The target is a gamma-glutamylcyclotransferase AIG2-like domain-containing protein from Ruminococcus.

Target sequence: MSKKILYAAYGSNINLEQMAYRCPNSTVAGTAMLKGYELQFRHHATVEQNADAEVPVLLWELDSQDERFLDKYEGWPKYYRKESITLELNGESVEAMVYIMNGDRPLESPTAQYYDIIEQGYRENGLNTSYLETALAEAIQSENLEMNEEMQIGFDMIY

Starting minibinder: MARPREVIREKGGKYEVYLIVYDPSEERWRQKKLIFPLSVSLSFIERFADEQLKKFVERIRRR

Predicted complex (target, then binder):
Amino acid sequence: MSKKILYAAYGSNINLEQMAYRCPNSTVAGTAMLKGYELQFRHHATVEQNADAEVPVLLWELDSQDERFLDKYEGWPKYYRKESITLELNGESVEAMVYIMNGDRPLESPTAQYYDIIEQGYRENGLNTSYLETALAEAIQSENLEMNEEMQIGFDMIY
Amino acid sequence: MARPREVIREKGGKYEVYLIVYDPSEERWRQKKLIFPLSVSLSFIERFADEQLKKFVERIRRR
């Protein structure tokens, strides 16, 4: 009777404590890789199609009430849109909903607090933080270079 | 809190290592990029990057 969907979280909704508050009826269905997408920070997290990339996700099973709560939290449809995606869960092809940021916002680093919430979610769910760290590095690099330094390592520096 | 991070990537025929530190006094992320030829071992890169990260953290958080 109750309609349930799978939802793929790649940002703050990976954090179990955050989701317990936001979606009290939700349950974790497992972890997966969203292939063909790249994790990005545009102040908040989003994903963008990139055939050579992938993003770890935590899959949630939601009822319609939980989805309505998430829509409100995500500012759907204005701030984020919904898309249906296909991914592999435990060797099975499944359909899941994902929130993707609207518009052409530039890459922009997150606040430290927002980032730490996501990083905690990664660690508590066994996700590889290298994906998260790469997205952070790209966002910082895009903010232009007054605060960034570069060092070339040559043979002279080694010996 | 915002702990220092190292990110290693192979890009453009080189190793690129990003050292990332949050600067609480300016409330922003700071980044230093190290570039190594592919002939350098990853173990050397990790040791060198660790030392550079410690210096970077110390400089950013210096009183």

All structures and binding outcomes here are computational predictions, and none has been measured.

## Trial 1: R5Y/R28K

What would you expect from R5Y/R28K in the starting binder, our first working design?

Prediction: Weaker binding, likely. Binder Arg5 lies against target Tyr115 and forms salt bridges with Asp116 and Glu119, while binder Arg28 touches target Met147. The variant cannot be placed reliably on the target. Losing Arg5's charge is a plausible cause, though the mutations are not separated.

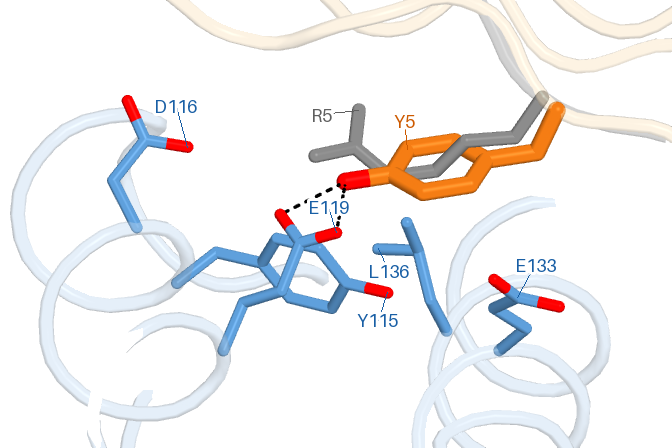
R5Y, with the old side chain gray, the new one orange, and target residues including Tyr115, Asp116 and Glu119 blue. The close-ups each come from a single predicted structure, whose polar contacts are dashed; the discussion ignores those that don't recur across predictions.

## Trial 2: F48W

Would F48W bind better or worse than the working design?

Prediction: About the same, so it is not kept. Phe48, on the binder's helix, contacts target Met151 and Ile153. Tryptophan retains only Ile153, and binder Gln52 also loses Met151. The larger ring seems merely tolerated.

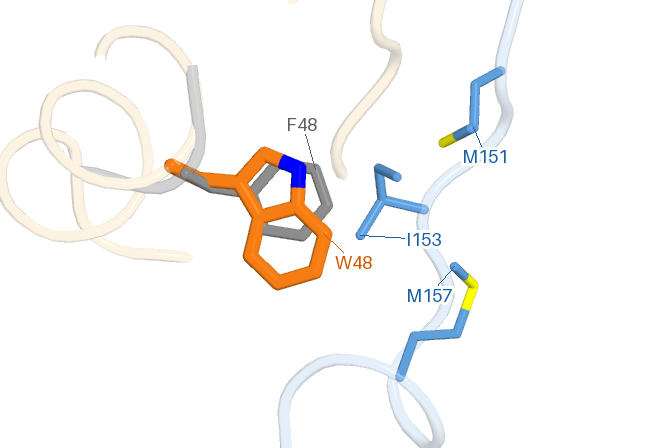
F48W beside target Met151, Ile153 and Met157.

## Trial 3: Y18F

Suppose Y18F were present. Would this make a poorer binder?

Prediction: No, a far better one, and it becomes the working design. Removing the hydroxyl from this second-strand residue costs a hydrogen bond to target Gln141, but the ring stays against Ala137. Binder Lys11 gains a salt bridge to target Glu138, and binder Gln31 gains hydrogen bonds to the target backbone, while a few packing contacts disappear. Phenylalanine may let its neighbors settle more favorably.

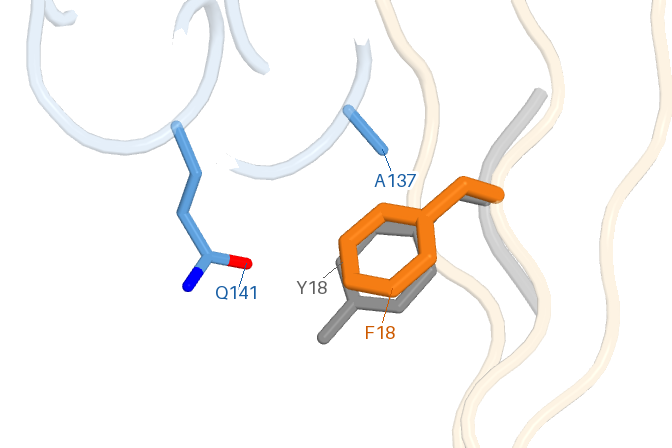
Y18F beside target Ala137 and Gln141.

## Trial 4: K14G/R30Q

Up, down or flat: where does K14G/R30Q take binding?

Prediction: Down. Binder Lys14 only grazes target Gln152, and binder Arg30 brushes target Glu146 and Met147. Only the Met147 contact survives, and binder Lys11 loses its salt bridge. Removing two positive charges may hurt against this acidic target, and glycine may loosen the strand.

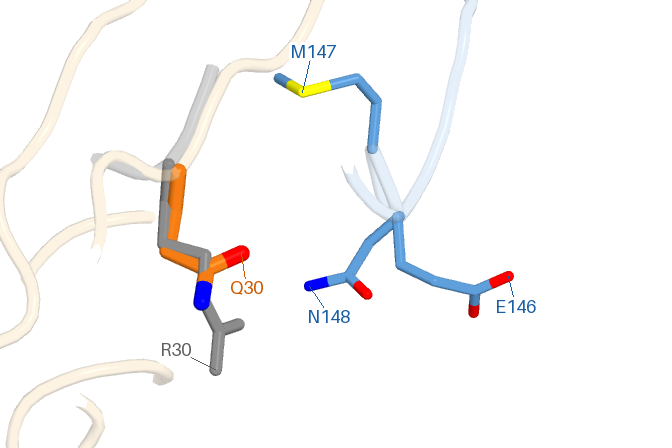
R30Q near target Glu146, Met147 and Asn148.

## Trial 5: K33Q

Assume K33Q is introduced. Is binding predicted to drop?

Prediction: Yes, it drops. Lys33, on the binder's third strand, pairs backbones with target Glu149 and Met151, rests against Glu150 and hydrogen-bonds to Gln141. Glutamine keeps only the Glu149 pairing. The long, positive side chain probably helps hold the two strands together.

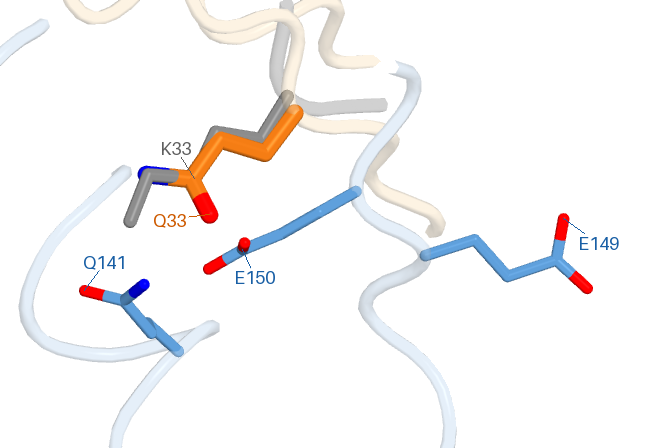
K33Q among target Gln141, Glu149 and Glu150.

## Trial 6: A2V/I35H

What would you expect from A2V/I35H?

Prediction: Weaker binding, likely. Binder Ile35 lies against target Glu150 and Gln152 and pairs backbones with Met151 and Ile153. The binder shifts, leaving histidine just skimming target Phe155 and Asp156, although binder Val2 reaches target Ala112. Losing a strand-favoring isoleucine may undo the pairing.

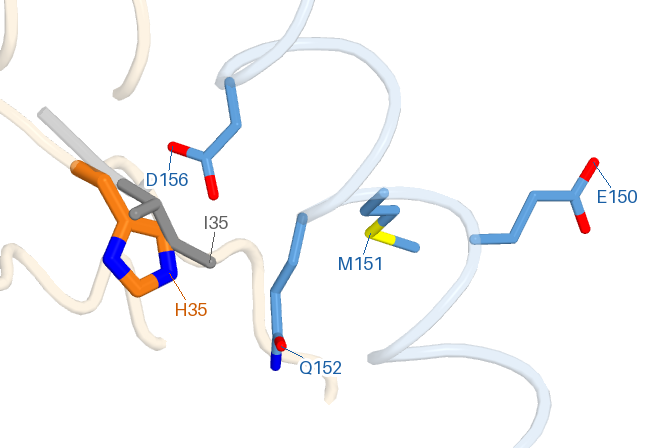
I35H with target Glu150, Met151, Gln152 and Asp156.

## Trial 7: W29K

Would W29K bind better or worse than the working design?

Prediction: Far worse. Binder Trp29, on the third strand, nestles among target Ala112, Tyr115, Leu136 and Ile140 and hydrogen-bonds to the backbone of Pro110. With lysine, no dependable binding arrangement emerges. A slender, charged chain presumably cannot replace a broad ring in this hydrophobic pocket.

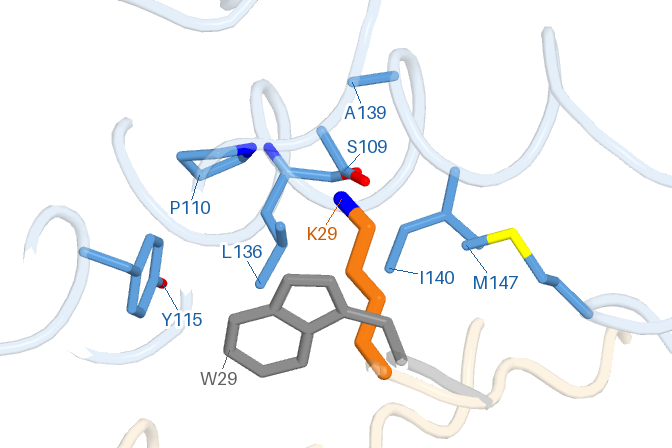
W29K laid onto the earlier pose, with target Pro110, Tyr115, Leu136 and Ile140.

## Trial 8: K14S/R59L

Suppose the binder carried K14S/R59L. Would it be a poorer one?

Prediction: Yes, poorer. The binder's helix loses the salt bridge from Arg59 to target Glu149, and position 14 loses its faint contact. Binder Lys32 takes over the bridge, apparently without making up the difference. Both trials replacing Lys14 fare worse, so Arg59 cannot take sole blame.

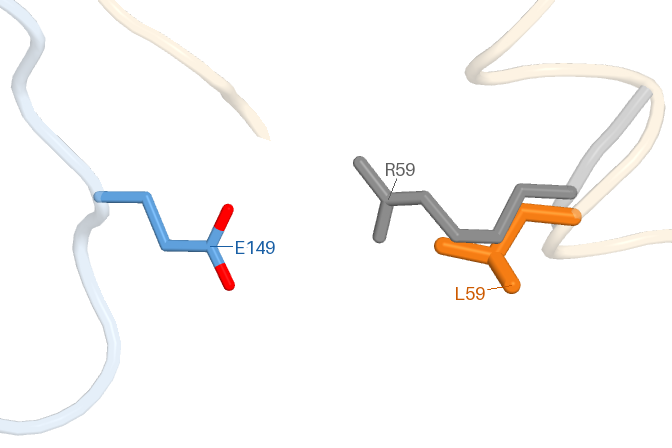
R59L beside target Glu149.

## Trial 9: A2L/K32L

Up, down or flat: how does A2L/K32L affect binding?

Prediction: Up, and both mutations join the working design. On the third strand, Leu32 stays against target Glu149 and trades Met151 for Glu150. Binder Leu2 adds a glancing contact with target Asp116. Leucine may fit well along the glutamates' carbon stems, but either mutation could supply the gain.

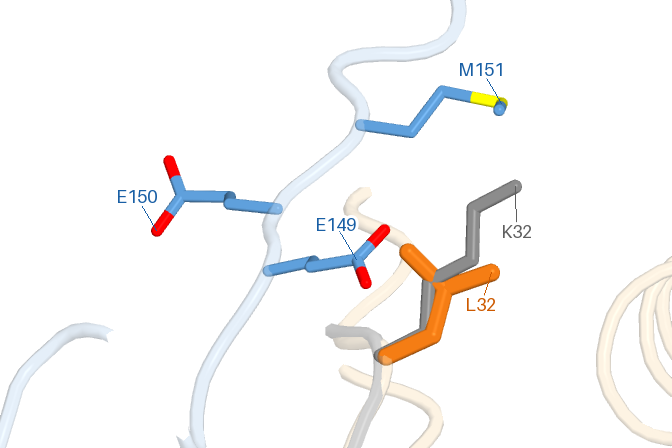
K32L alongside target Glu149, Glu150 and Met151.

## Trial 10: F44E

Assume F44E is introduced. Is binding predicted to fall?

Prediction: Yes, it falls. Phe44, on the binder's helix, rests on target Ile158. Glutamate keeps that contact and adds Tyr159, while binder Phe48 loses target Met151. A charge may suit this nonpolar patch less well, at least in this design.

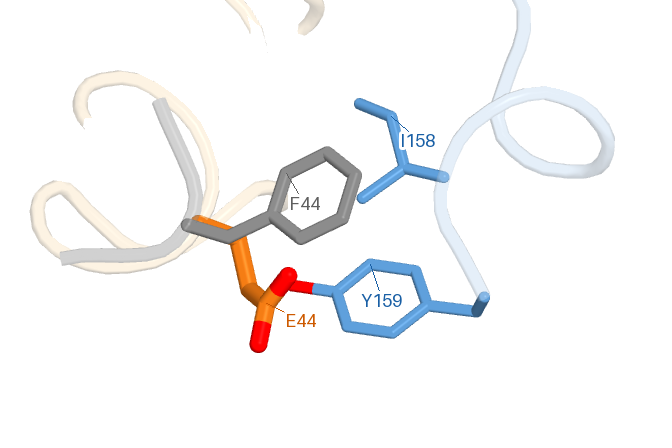
F44E beside target Ile158 and Tyr159.

## Trial 11: R9T/Q52I

What would you expect from R9T/Q52I?

Prediction: Much weaker binding, probably. Binder Arg9 forms a salt bridge with target Glu138, whereas the short, neutral threonine hardly reaches Thr134. On the binder's helix, Ile52 loses glutamine's contact with target Met151. Two other salt bridges also vanish, suggesting that the disturbance spreads.

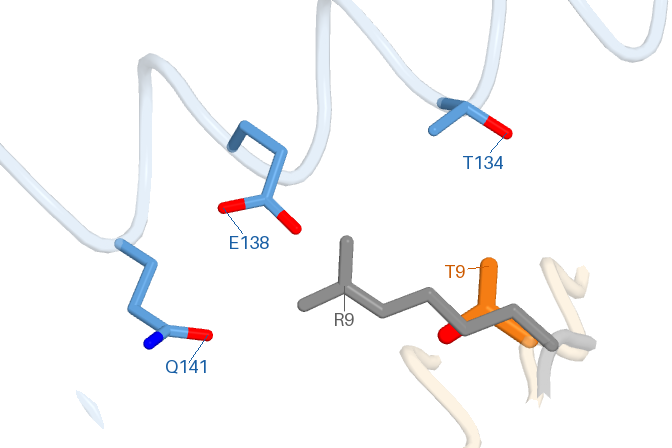
R9T near target Thr134, Glu138 and Gln141.

## Trial 12: E6K

Would E6K bind better or worse than the working design?

Prediction: Neither, and it is not kept. Both side chains at this first-strand position only graze target Glu133, which may be why reversing the charge matters so little.

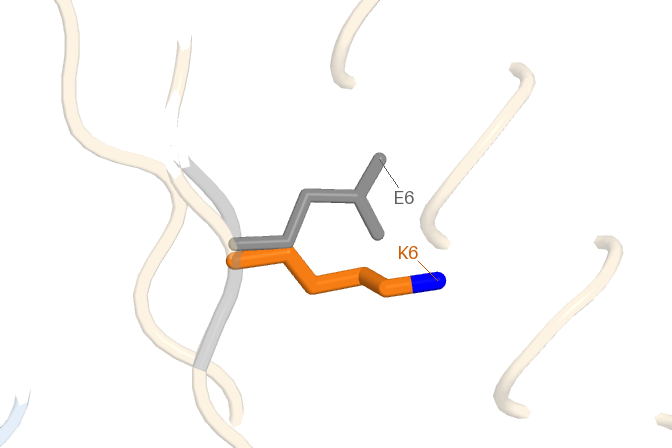
E6K, with no target residue close enough to draw.

## Trial 13: R5N/I20H

Suppose R5N/I20H were present. Would binding suffer?

Prediction: Yes, greatly. Binder Asn5 loses arginine's salt bridges to target Asp116 and Glu119. Binder Ile20 sits on target Leu136 and Ala137; the more polar histidine meets Leu136 and Ile140 as the binder shifts. Lost charge pairing and a poorer hydrophobic fit could both contribute.

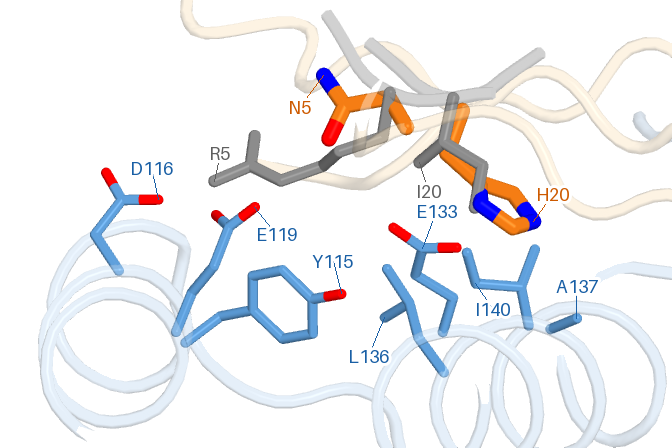
R5N/I20H with target Asp116, Glu119, Leu136, Ala137 and Ile140.

## Trial 14: Q31L/V40I

Up, down or flat: what does Q31L/V40I do to binding?

Prediction: Up, and both mutations enter the working design. Binder Leu31 gives up several hydrogen bonds but keeps its backbone pairing with target Glu149, and touches Gln141 as well as Ala137 and Ile140. In a binder loop, Ile40 contacts target Ile158 as valine did. Better hydrophobic packing at either site may explain the gain.

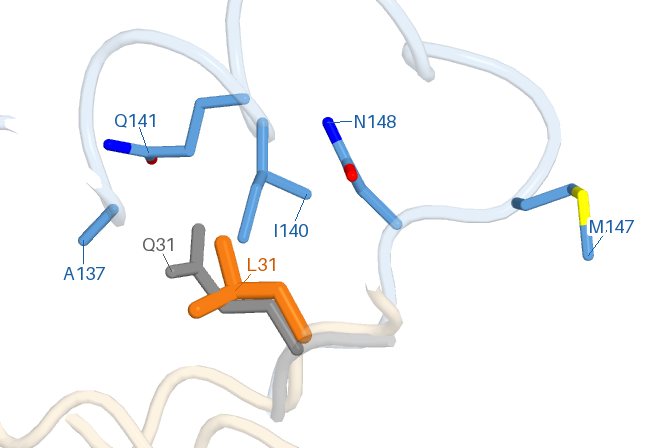
Q31L among target Ala137, Ile140 and Gln141.

## Trial 15: V7N/L32V

Assume V7N/L32V is introduced. Is binding predicted to drop?

Prediction: Yes, it drops. Binder Asn7 keeps valine's contact with target Glu133 and adds a hydrogen bond to Thr134, but loses Ser130. The shorter binder Val32 no longer reaches target Glu150. New polar contacts apparently fail to repay the lost packing.

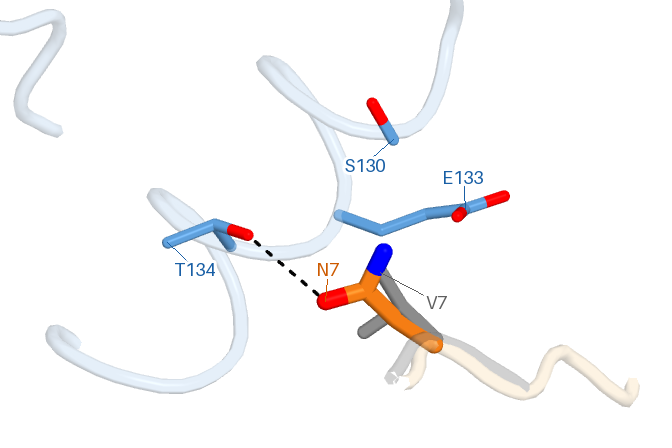
V7N beside target Ser130, Glu133 and Thr134.

## Trial 16: E27G/F44E

What would you expect from E27G/F44E?

Prediction: Roughly unchanged binding, so neither is kept. Binder position 27 has no lasting target contact either way. Glu44 again meets target Ile158 and Tyr159, and now binder Ile40 and Phe48 gain contacts with target Phe155 and Ile158, respectively. That packing may offset the penalty in trial 10, though Gly27 could also matter.

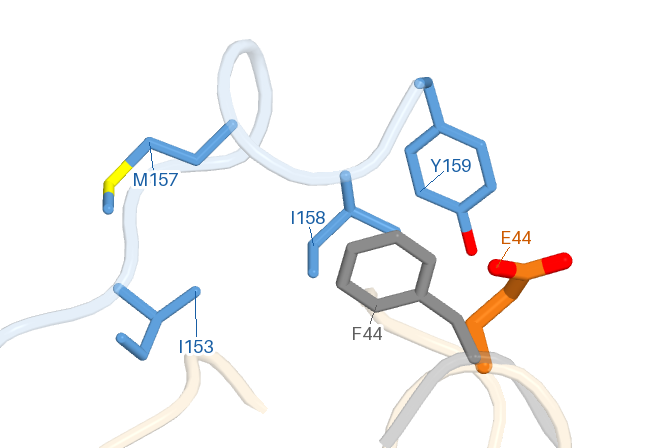
F44E with target Ile153, Met157, Ile158 and Tyr159.

## Trial 17: P37V/I40M

Would P37V/I40M bind better or worse than the working design?

Prediction: Far worse. In the binder's loop, Val37 turns proline's faint contact with target Ile153 into a backbone hydrogen bond, while Met40 leaves target Ile158 for Ile153. Binder Phe44 loses Ile158 too. Releasing that residue, or losing proline's rigidity, may outweigh the new bond.

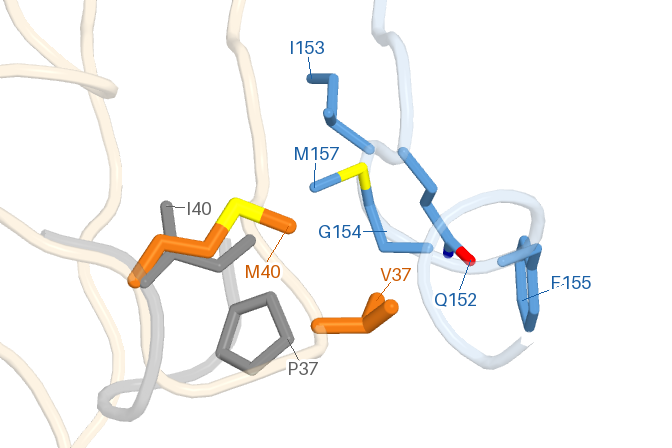
P37V/I40M near target Ile153 and Gly154, with the old binder laid onto the new pose.

## What this target wants

The best design carries A2L/Y18F/Q31L/K32L/V40I. Its modelled interface is confident, and it is predicted to bind far better than the start.

Final sequence: MLRPREVIREKGGKYEVFLIVYDPSEERWRLLKLIFPLSISLSFIERFADEQLKKFVERIRRR

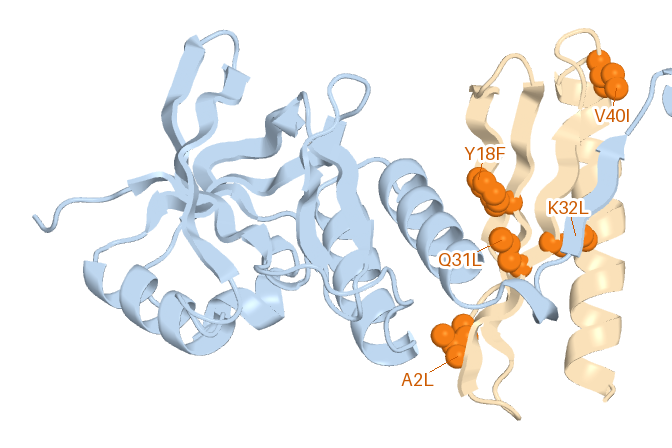
The final complex, with the target pale blue, the binder pale orange and the changed side chains as orange spheres.

The predictions favor a binder strand, residues 31 to 35, that pairs with target Glu149 to Ile153, with Lys33 and Ile35 preserved and Trp29 filling the nearby hydrophobic pocket. They favor nonpolar binder residues at 18, 20 and 31 around target Ala137, with Y18F the only gain isolated to one mutation. Binder Val7, Leu32 and Ile40 appear to supply useful packing, while Arg5, Arg9 and Arg59 match the target's acidic side chains, though all were tested in pairs.

The predictions argue against replacing that tryptophan with lysine, stripping those positive charges, or disturbing the paired strand and the loop after it. An extra hydrogen bond is no assurance of improvement when packing is lost along the way.